The target is a peptidoglycan binding-like domain-containing protein from Paracoccaceae.

Target sequence: MLWLRWVLVLCLACPAYAADSNGQFAIKGAGLQTCSALLHSWDNKTNDLALYAGWIDGYLTGMNQHFDDTFDAAPWQTPQTLLGLSRELCRNRDGNEKFMNVFNDLMRDLLPLRLTTKSNATGLSNGSSALVLYTETIAQIEQRLTSLGYNPGKVDGVYDEQSRKALEGFQSAREIEITGIPDQQTLFALFTSPQ

Starting minibinder sequence: MKVFPVDAEPRIMSKEELLEELRELLPEVYPDDPELAEEILKRVEKAADYVDVLENDKYIIIHGRIVESDDEIDSPFDNSLNIFVDKEQ

A model of the two together, with the target as the first chain:
Amino acid sequence: MLWLRWVLVLCLACPAYAADSNGQFAIKGAGLQTCSALLHSWDNKTNDLALYAGWIDGYLTGMNQHFDDTFDAAPWQTPQTLLGLSRELCRNRDGNEKFMNVFNDLMRDLLPLRLTTKSNATGLSNGSSALVLYTETIAQIEQRLTSLGYNPGKVDGVYDEQSRKALEGFQSAREIEITGIPDQQTLFALFTSPQ
Amino acid sequence: MKVFPVDAEPRIMSKEELLEELRELLPEVYPDDPELAEEILKRVEKAADYVDVLENDKYIIIHGRIVESDDEIDSPFDNSLNIFVDKEQ
Repeated sequence: MLWLRWVLVLCLACPAYAADSNGQFAIKGAGLQTCSALLHSWDNKTNDLALYAGWIDGYLTGMNQHFDDTFDAAPWQTPQTLLGLSRELCRNRDGNEKFMNVFNDLMRDLLPLRLTTKSNATGLSNGSSALVLYTETIAQIEQRLTSLGYNPGKVDGVYDEQSRKALEGFQSAREIEITGIPDQQTLFALFTSPQ
Repeated sequence: MKVFPVDAEPRIMSKEELLEELRELLPEVYPDDPELAEEILKRVEKAADYVDVLENDKYIIIHGRIVESDDEIDSPFDNSLNIFVDKEQ
């Protein structure tokens, strides 16, 4: 069956990646830094950490533009938190491993948390501090709190007083600082912990 | 908790450019609280090299990381710089 052999060849060629014909691609900027370099920069508070953060934003923008069903690959994860998590992964990696490889592994693990469709955003402030969240992220916070047995009220993407008190209950149960604010530590506990 | 619409743009600016703008802005926003204005400036000065700024005519939001202690070095989640300035207060 000669045409079946051509179909198999085309199928093997169909999943060809965006890299060159040999599966190779150039890594740019901070992506070429090693785990040893990132650990040094982080632990010594060097100015080049901004280059890592800018690289992360560029990489995420590329993911958002080119991955199927992806509006925002990191809808609530900040570049600073993603960099800090990459540094933690680097502590358990070969010092010569490239930052891009570590970051790519991290984003593969986090990809299920992506926002698949456009959402409006809203600002939340306690007077002296603020954060910006998608309304869909707020709805997901409310849904997750409800499923864990807290009562945030309606799952409607509106972060009200009932939502705040439910989050405080979650923070208390997880021994996280009780702020009522969906900060990075709280959101990671809420969405990445099994219970 | 105050809910507000997000119609600000991210700003790309150096930390020194941000400090210059805050030195002009903060006395206007906090004319009766110069100690708060000074505290905000000191915290921004201490920030690590990456600071996120969202700004429009009504507010400025500043997010970043202050890395002055060993505890802050070990945490990936430390958003120890989180400042909201309501220009219309």

All structures and effects on binding described here are computed predictions, not measurements.

The first variant makes two replacements in the binder, D to A at position 49 and F to K at position 84, and scores far below the starting design. In a loop, D49 touches the target's N47 and hydrogen bonds to the backbone of A50; alanine keeps neither contact. On a strand, F84 lies against the target's S125, S129 and A130. Lysine retains the backbone pairing with S128 and the contact with A130, but leaves both S125 and S129. Either replacement could be responsible, and the starting design remains the incumbent.

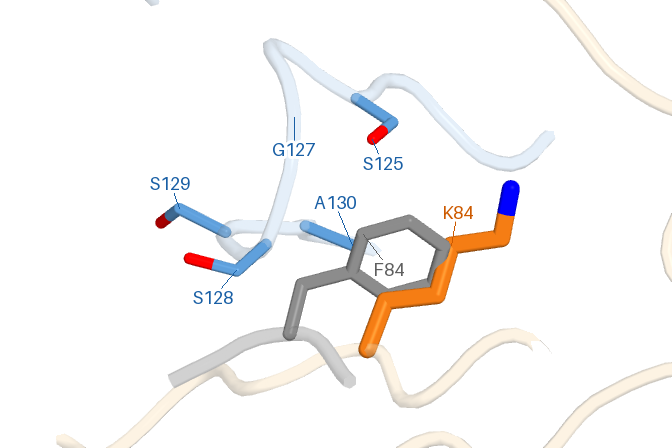
F to K at binder position 84, near the target's S125 and G127 to A130, with the old side chain in gray, the new one in orange and target residues in blue. These views use one predicted model apiece and draw its polar contacts as dashes; some don't hold up in repeat predictions, and the text doesn't count them.

Combining F to L at position 4 with V to T at position 67 underperforms the incumbent in silico. F4, on the binder's first strand, pairs its backbone with the target's G123 and rests against G123 and L124. Leucine keeps the pairing but trades L124 for S125. In a loop, V67 contacts the target's K45 and makes a backbone hydrogen bond to it, whereas threonine only grazes it. The cost cannot be assigned to one site, and both replacements are dropped.

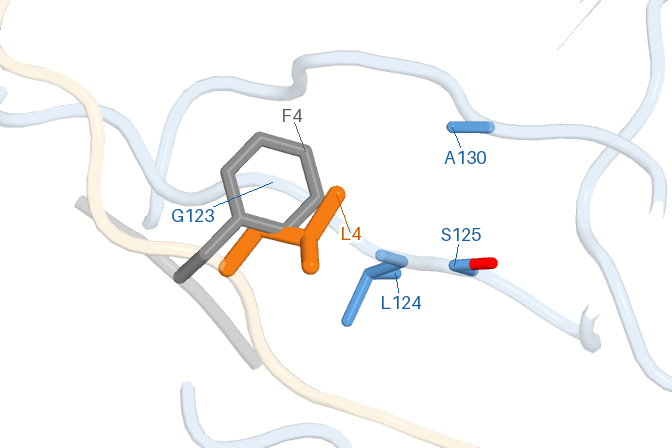
F to L at binder position 4, with the target's G123, L124, S125 and A130.

K to L at position 2 is predicted to be tolerated, with no real gain. Both residues hydrogen bond to the target's S125 backbone to backbone, an interaction that needs no particular side chain. The incumbent keeps its lysine.

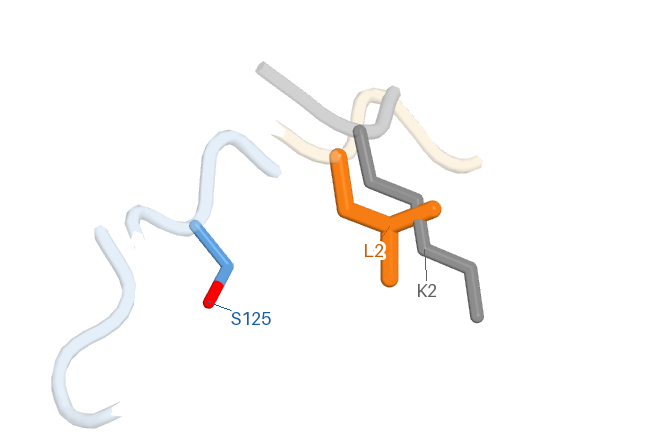
K to L at binder position 2, beside the target's S125.

A variant with F to I at position 77 and F to Y at position 84 scores far below the incumbent. The loop residue F77 normally lies among the target's T81, L85, Q184, Q185 and F188, where a flat ring can cover a broad surface. Isoleucine is smaller and branched, while tyrosine adds a hydroxyl to the ring near the target's S125 and S129. The variant cannot be placed reliably on the target, so its contacts cannot separate the two effects. It is set aside.

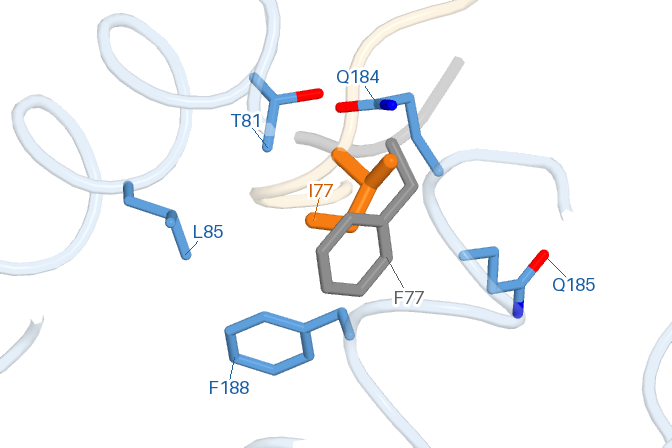
F to I at binder position 77, with the target's T81, L85, Q184, Q185 and F188.

With K to R at position 2, the design scores level with the incumbent, which stays. The backbone pairing with the target's S125 again survives. Since lysine, arginine and leucine fare alike, charge appears to matter little here.

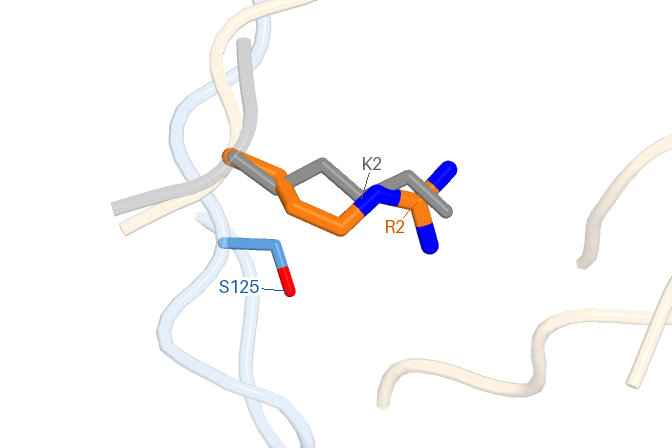
K to R at binder position 2, beside the target's S125.

F to W at position 84, made alone, is predicted to be highly damaging. Tryptophan still pairs with the target's S128 and touches S125 and A130, but it loses S129, and the nearby binder residue N82 loses its backbone hydrogen bond to that same serine. The larger ring probably fits poorly against this stretch of small residues and disturbs the adjoining strand. Phenylalanine is retained.

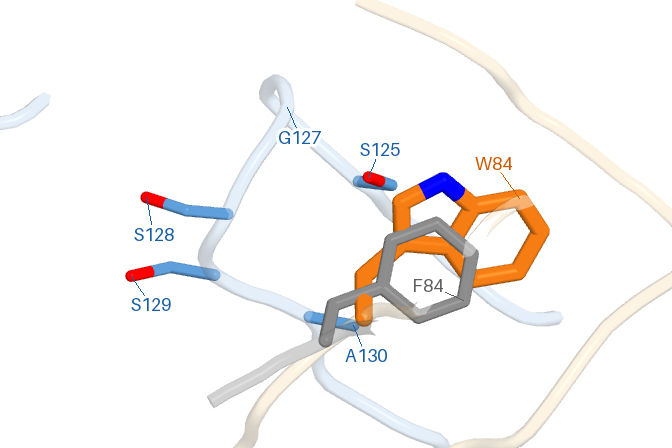
F to W at binder position 84, with the target's S125 and G127 to A130.

Together, M to R at position 1 and F to E at position 4 underperform severely in silico. In the incumbent, M1 lies against the target's L124, S125 and Y159, and F4 against G123 and L124. Both replacements put a charge where a nonpolar side chain covers uncharged surface, which may be costly because charged groups resist leaving water. No dependable bound arrangement emerges to show which matters more, and neither is kept.

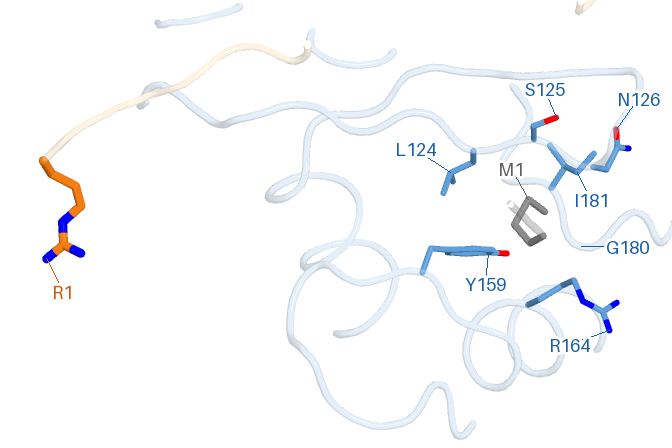
M to R at binder position 1, with the variant laid onto the earlier design's pose near the target's L124, S125, N126, Y159 and I181.

V to W at position 6 makes no appreciable difference to the prediction. The loop valine touches the target's A121, T122 and V132. Tryptophan keeps A121 and V132, gives up T122 and adds a backbone hydrogen bond with A121. The site evidently has room for a large ring without rewarding it, so valine stays.

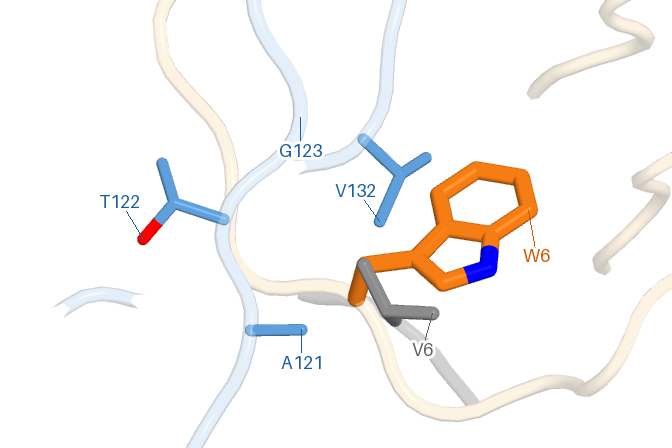
V to W at binder position 6, with the target's A121, T122, G123 and V132.

The variant with L to A at position 54 scores far below the incumbent and is discarded. L54 sits on a binder strand and only brushes the target's V132, while the alanine variant has no trustworthy placement on the target. So marginal a contact does not explain so large a drop.

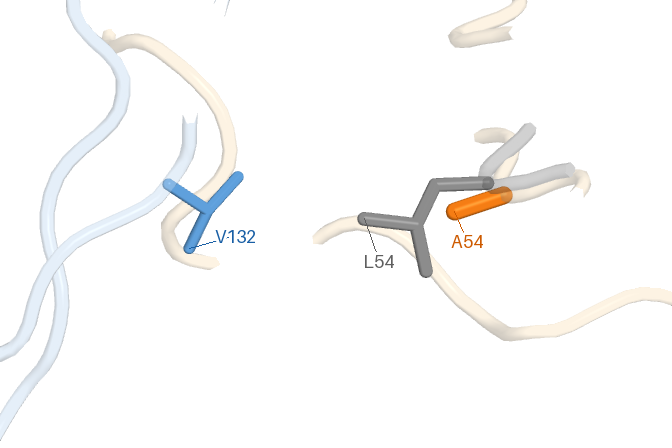
L to A at binder position 54, with the variant laid onto the earlier design's pose near the target's V132.

I to P at position 61 is predicted to be severely damaging. I61 lies within a binder strand and contacts the target's A130. Proline lacks a backbone amide hydrogen and restricts the chain's angles, so it may distort the binder's sheet as well as alter that contact. The modelled complex is too uncertain to confirm this, and isoleucine remains.

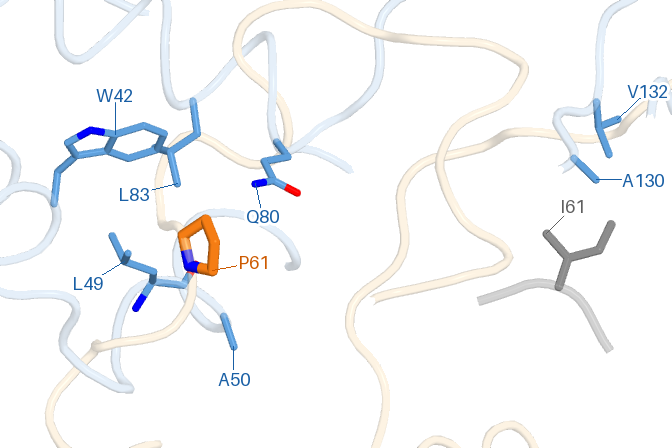
I to P at binder position 61, with the variant laid onto the earlier design's pose near target residues including L49, A50, A130 and V132.

On its own, F to Q at position 4 also scores far below the incumbent. The phenylalanine ring covers the target's G123 and L124, and with glutamine the binder finds no convincing position. Glycine leaves the target backbone exposed, offering a flat surface that plausibly suits a ring better than a flexible polar chain. This reading fits the earlier variants carrying glutamate and leucine, although each had a second replacement. F4 stays.

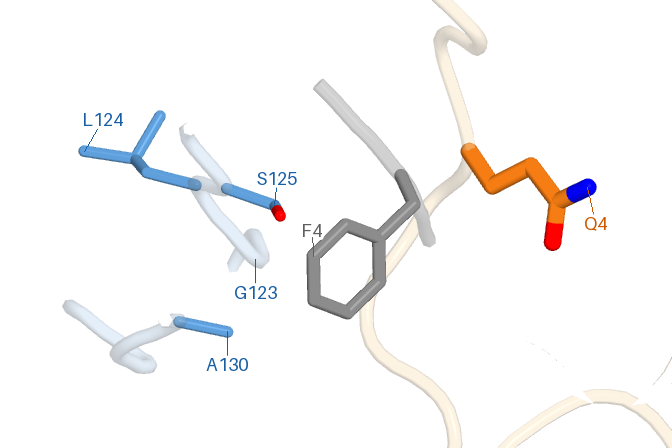
F to Q at binder position 4, with the variant laid onto the earlier design's pose near the target's G123, L124, S125 and A130.

A variant pairing V to S at position 3 with R to K at position 23 outperforms the incumbent in silico. V3, on the first strand, rests against the target's L124, whereas serine makes only glancing contact with T122, G123 and L124. Position 23 lies in a binder helix and has no persistent target contact with either residue. Elsewhere, the binder's M1 now reaches the target's I181, and its R65 reaches L49. The contacts at the replaced sites do not explain the gain, and neither replacement can be credited alone. Both are carried forward in the new incumbent.

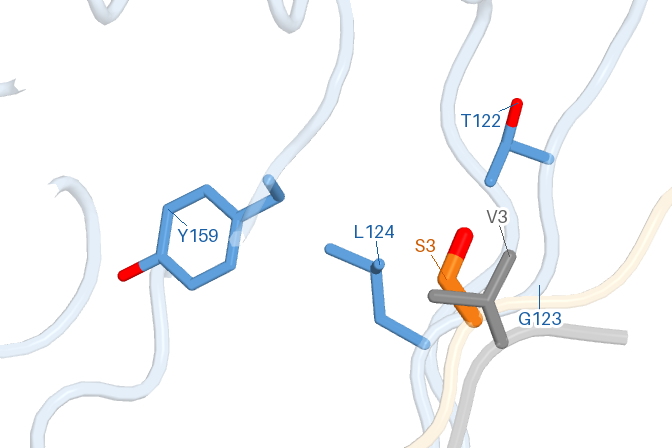
V to S at binder position 3, with the target's T122, G123, L124 and Y159.

F to L at position 84 is predicted to be advantageous. Leucine preserves the backbone pairing with the target's S128 and lies against S128 and S129, where phenylalanine touched S125, S129 and A130. Other binder residues adjust: R43 gains a hydrogen bond to S128, and R65 exchanges its packing against L49 and Q80 for a salt bridge with D57 and a backbone hydrogen bond with Q80. A compact nonpolar side chain may let the binder settle better here, consistent with the poor showing of tryptophan and of the variants containing tyrosine or lysine. This design becomes the incumbent.

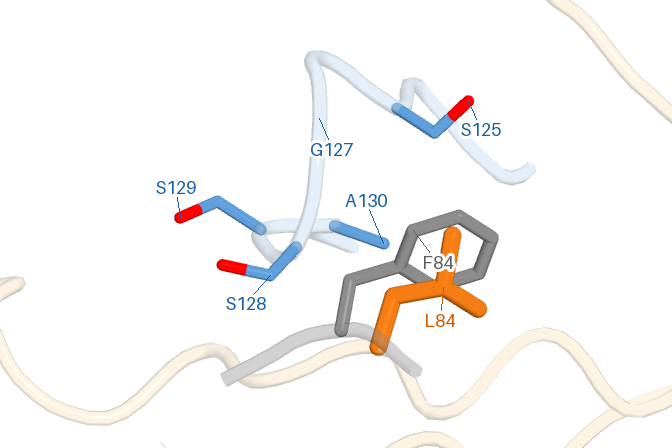
F to L at binder position 84, with the target's S125 and G127 to A130.

With R to F at position 65, the design scores below the new incumbent. The loop arginine's bonds to the target's D57 and Q80 give way to ring contacts with L49, A53, Q80 and L83. The binder also loses hydrogen bonds from R43 to the target's S128 and S129, and from V6 to A121. The added nonpolar contact apparently fails to repay these polar losses, so arginine is kept.

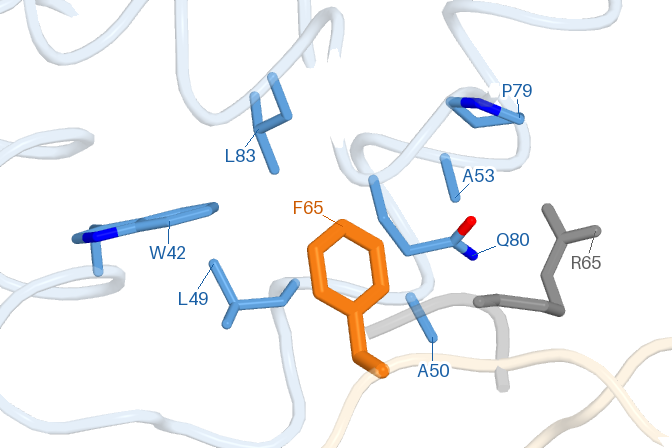
R to F at binder position 65, with the old binder laid onto the new pose near target residues including L49, A53, Q80 and L83.

D to M at position 78 is predicted to be neutral. The loop aspartate touches the target's Q80; methionine does too, adding a backbone hydrogen bond to it and reaching W42. Meanwhile, the binder's R65 loses its own backbone bond with Q80, and N82 gains contacts with the target's S129 and A130. Gains and losses may cancel, and the incumbent is unchanged.

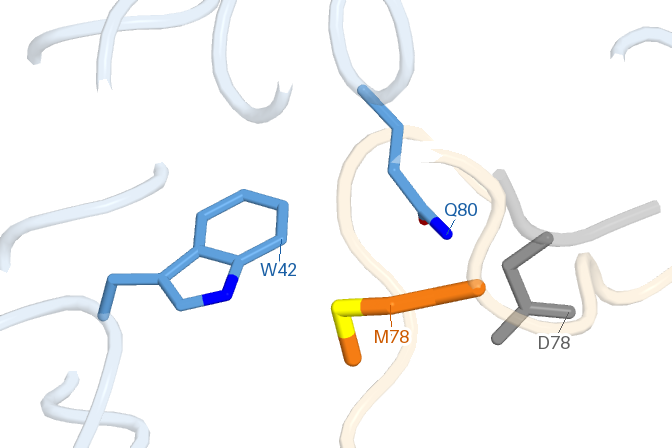
D to M at binder position 78, with the target's W42 and Q80.

F to L at position 77 underperforms by a wide margin in silico. Leucine holds on to the target's Q185 and F188 but no longer reaches T81 or Q184, and farther away the binder's V6 loses its hold on A121. Because leucine is also hydrophobic, the ring's size and shape seem to be what count, in keeping with the earlier isoleucine variant. F77 is retained.

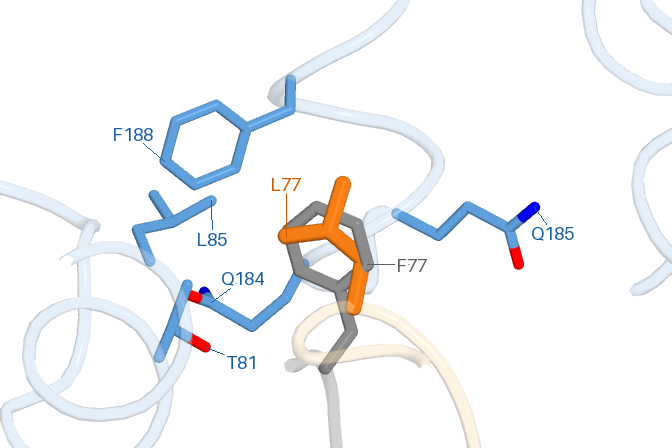
F to L at binder position 77, with the target's T81, L85, Q184, Q185 and F188.

L to A at position 54, now made alongside S3, K23 and L84, scores above the incumbent and is adopted. The faint contact with the target's V132 disappears, the binder's F4 gains contact with S125, and its I61 leaves A130. These small shifts offer no clear explanation. The same replacement was predicted to be very damaging in the starting design, so its effect appears to depend on the surrounding sequence, though prediction uncertainty may also contribute.

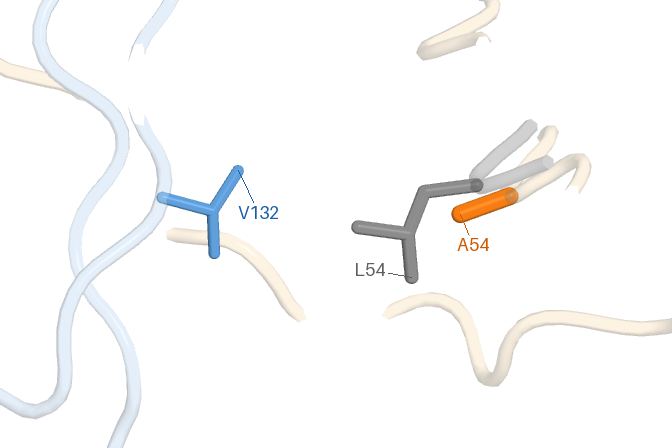
L to A at binder position 54, near the target's V132.

The best design overall thus carries V to S at position 3, R to K at position 23, L to A at position 54 and F to L at position 84. It scores far above the starting design, and its interface is modelled with confidence.

Final minibinder sequence: MKSFPVDAEPRIMSKEELLEELKELLPEVYPDDPELAEEILKRVEKAADYVDVAENDKYIIIHGRIVESDDEIDSPFDNSLNILVDKEQ

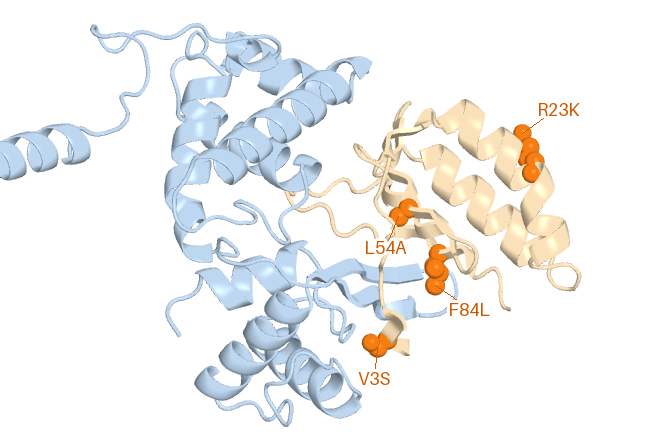
The whole final complex, with the target in pale blue, the binder in pale orange and side chains that differ from the start as orange spheres.

For this target, the predictions favor a binder that pairs its backbone with the stretch from A121 to A130, here through positions 2, 4, 6, 82 and 84. Position 4 does best with phenylalanine over the target's G123, and position 84 with a compact leucine beside S128 and S129. On the target's helices, the favored side chains are phenylalanine at binder position 77, against Q184, Q185 and F188, and arginine at position 65, opposite D57. The final model also has the binder's M1 against L124, Y159 and I181, its R43 hydrogen bonded to S128 and S129, and its D74 in salt bridges with R87 and R91, although none of these was tested alone.

Positions 2, 6 and 78 accept the alternatives tried without benefit, and alanine at position 54 is favored only in the later sequence. The predictions argue against a polar side chain at position 4, a bulkier ring at 84, a smaller aliphatic residue at 77, proline in the strand at 61, and trading the charge at 65 for hydrophobic contact.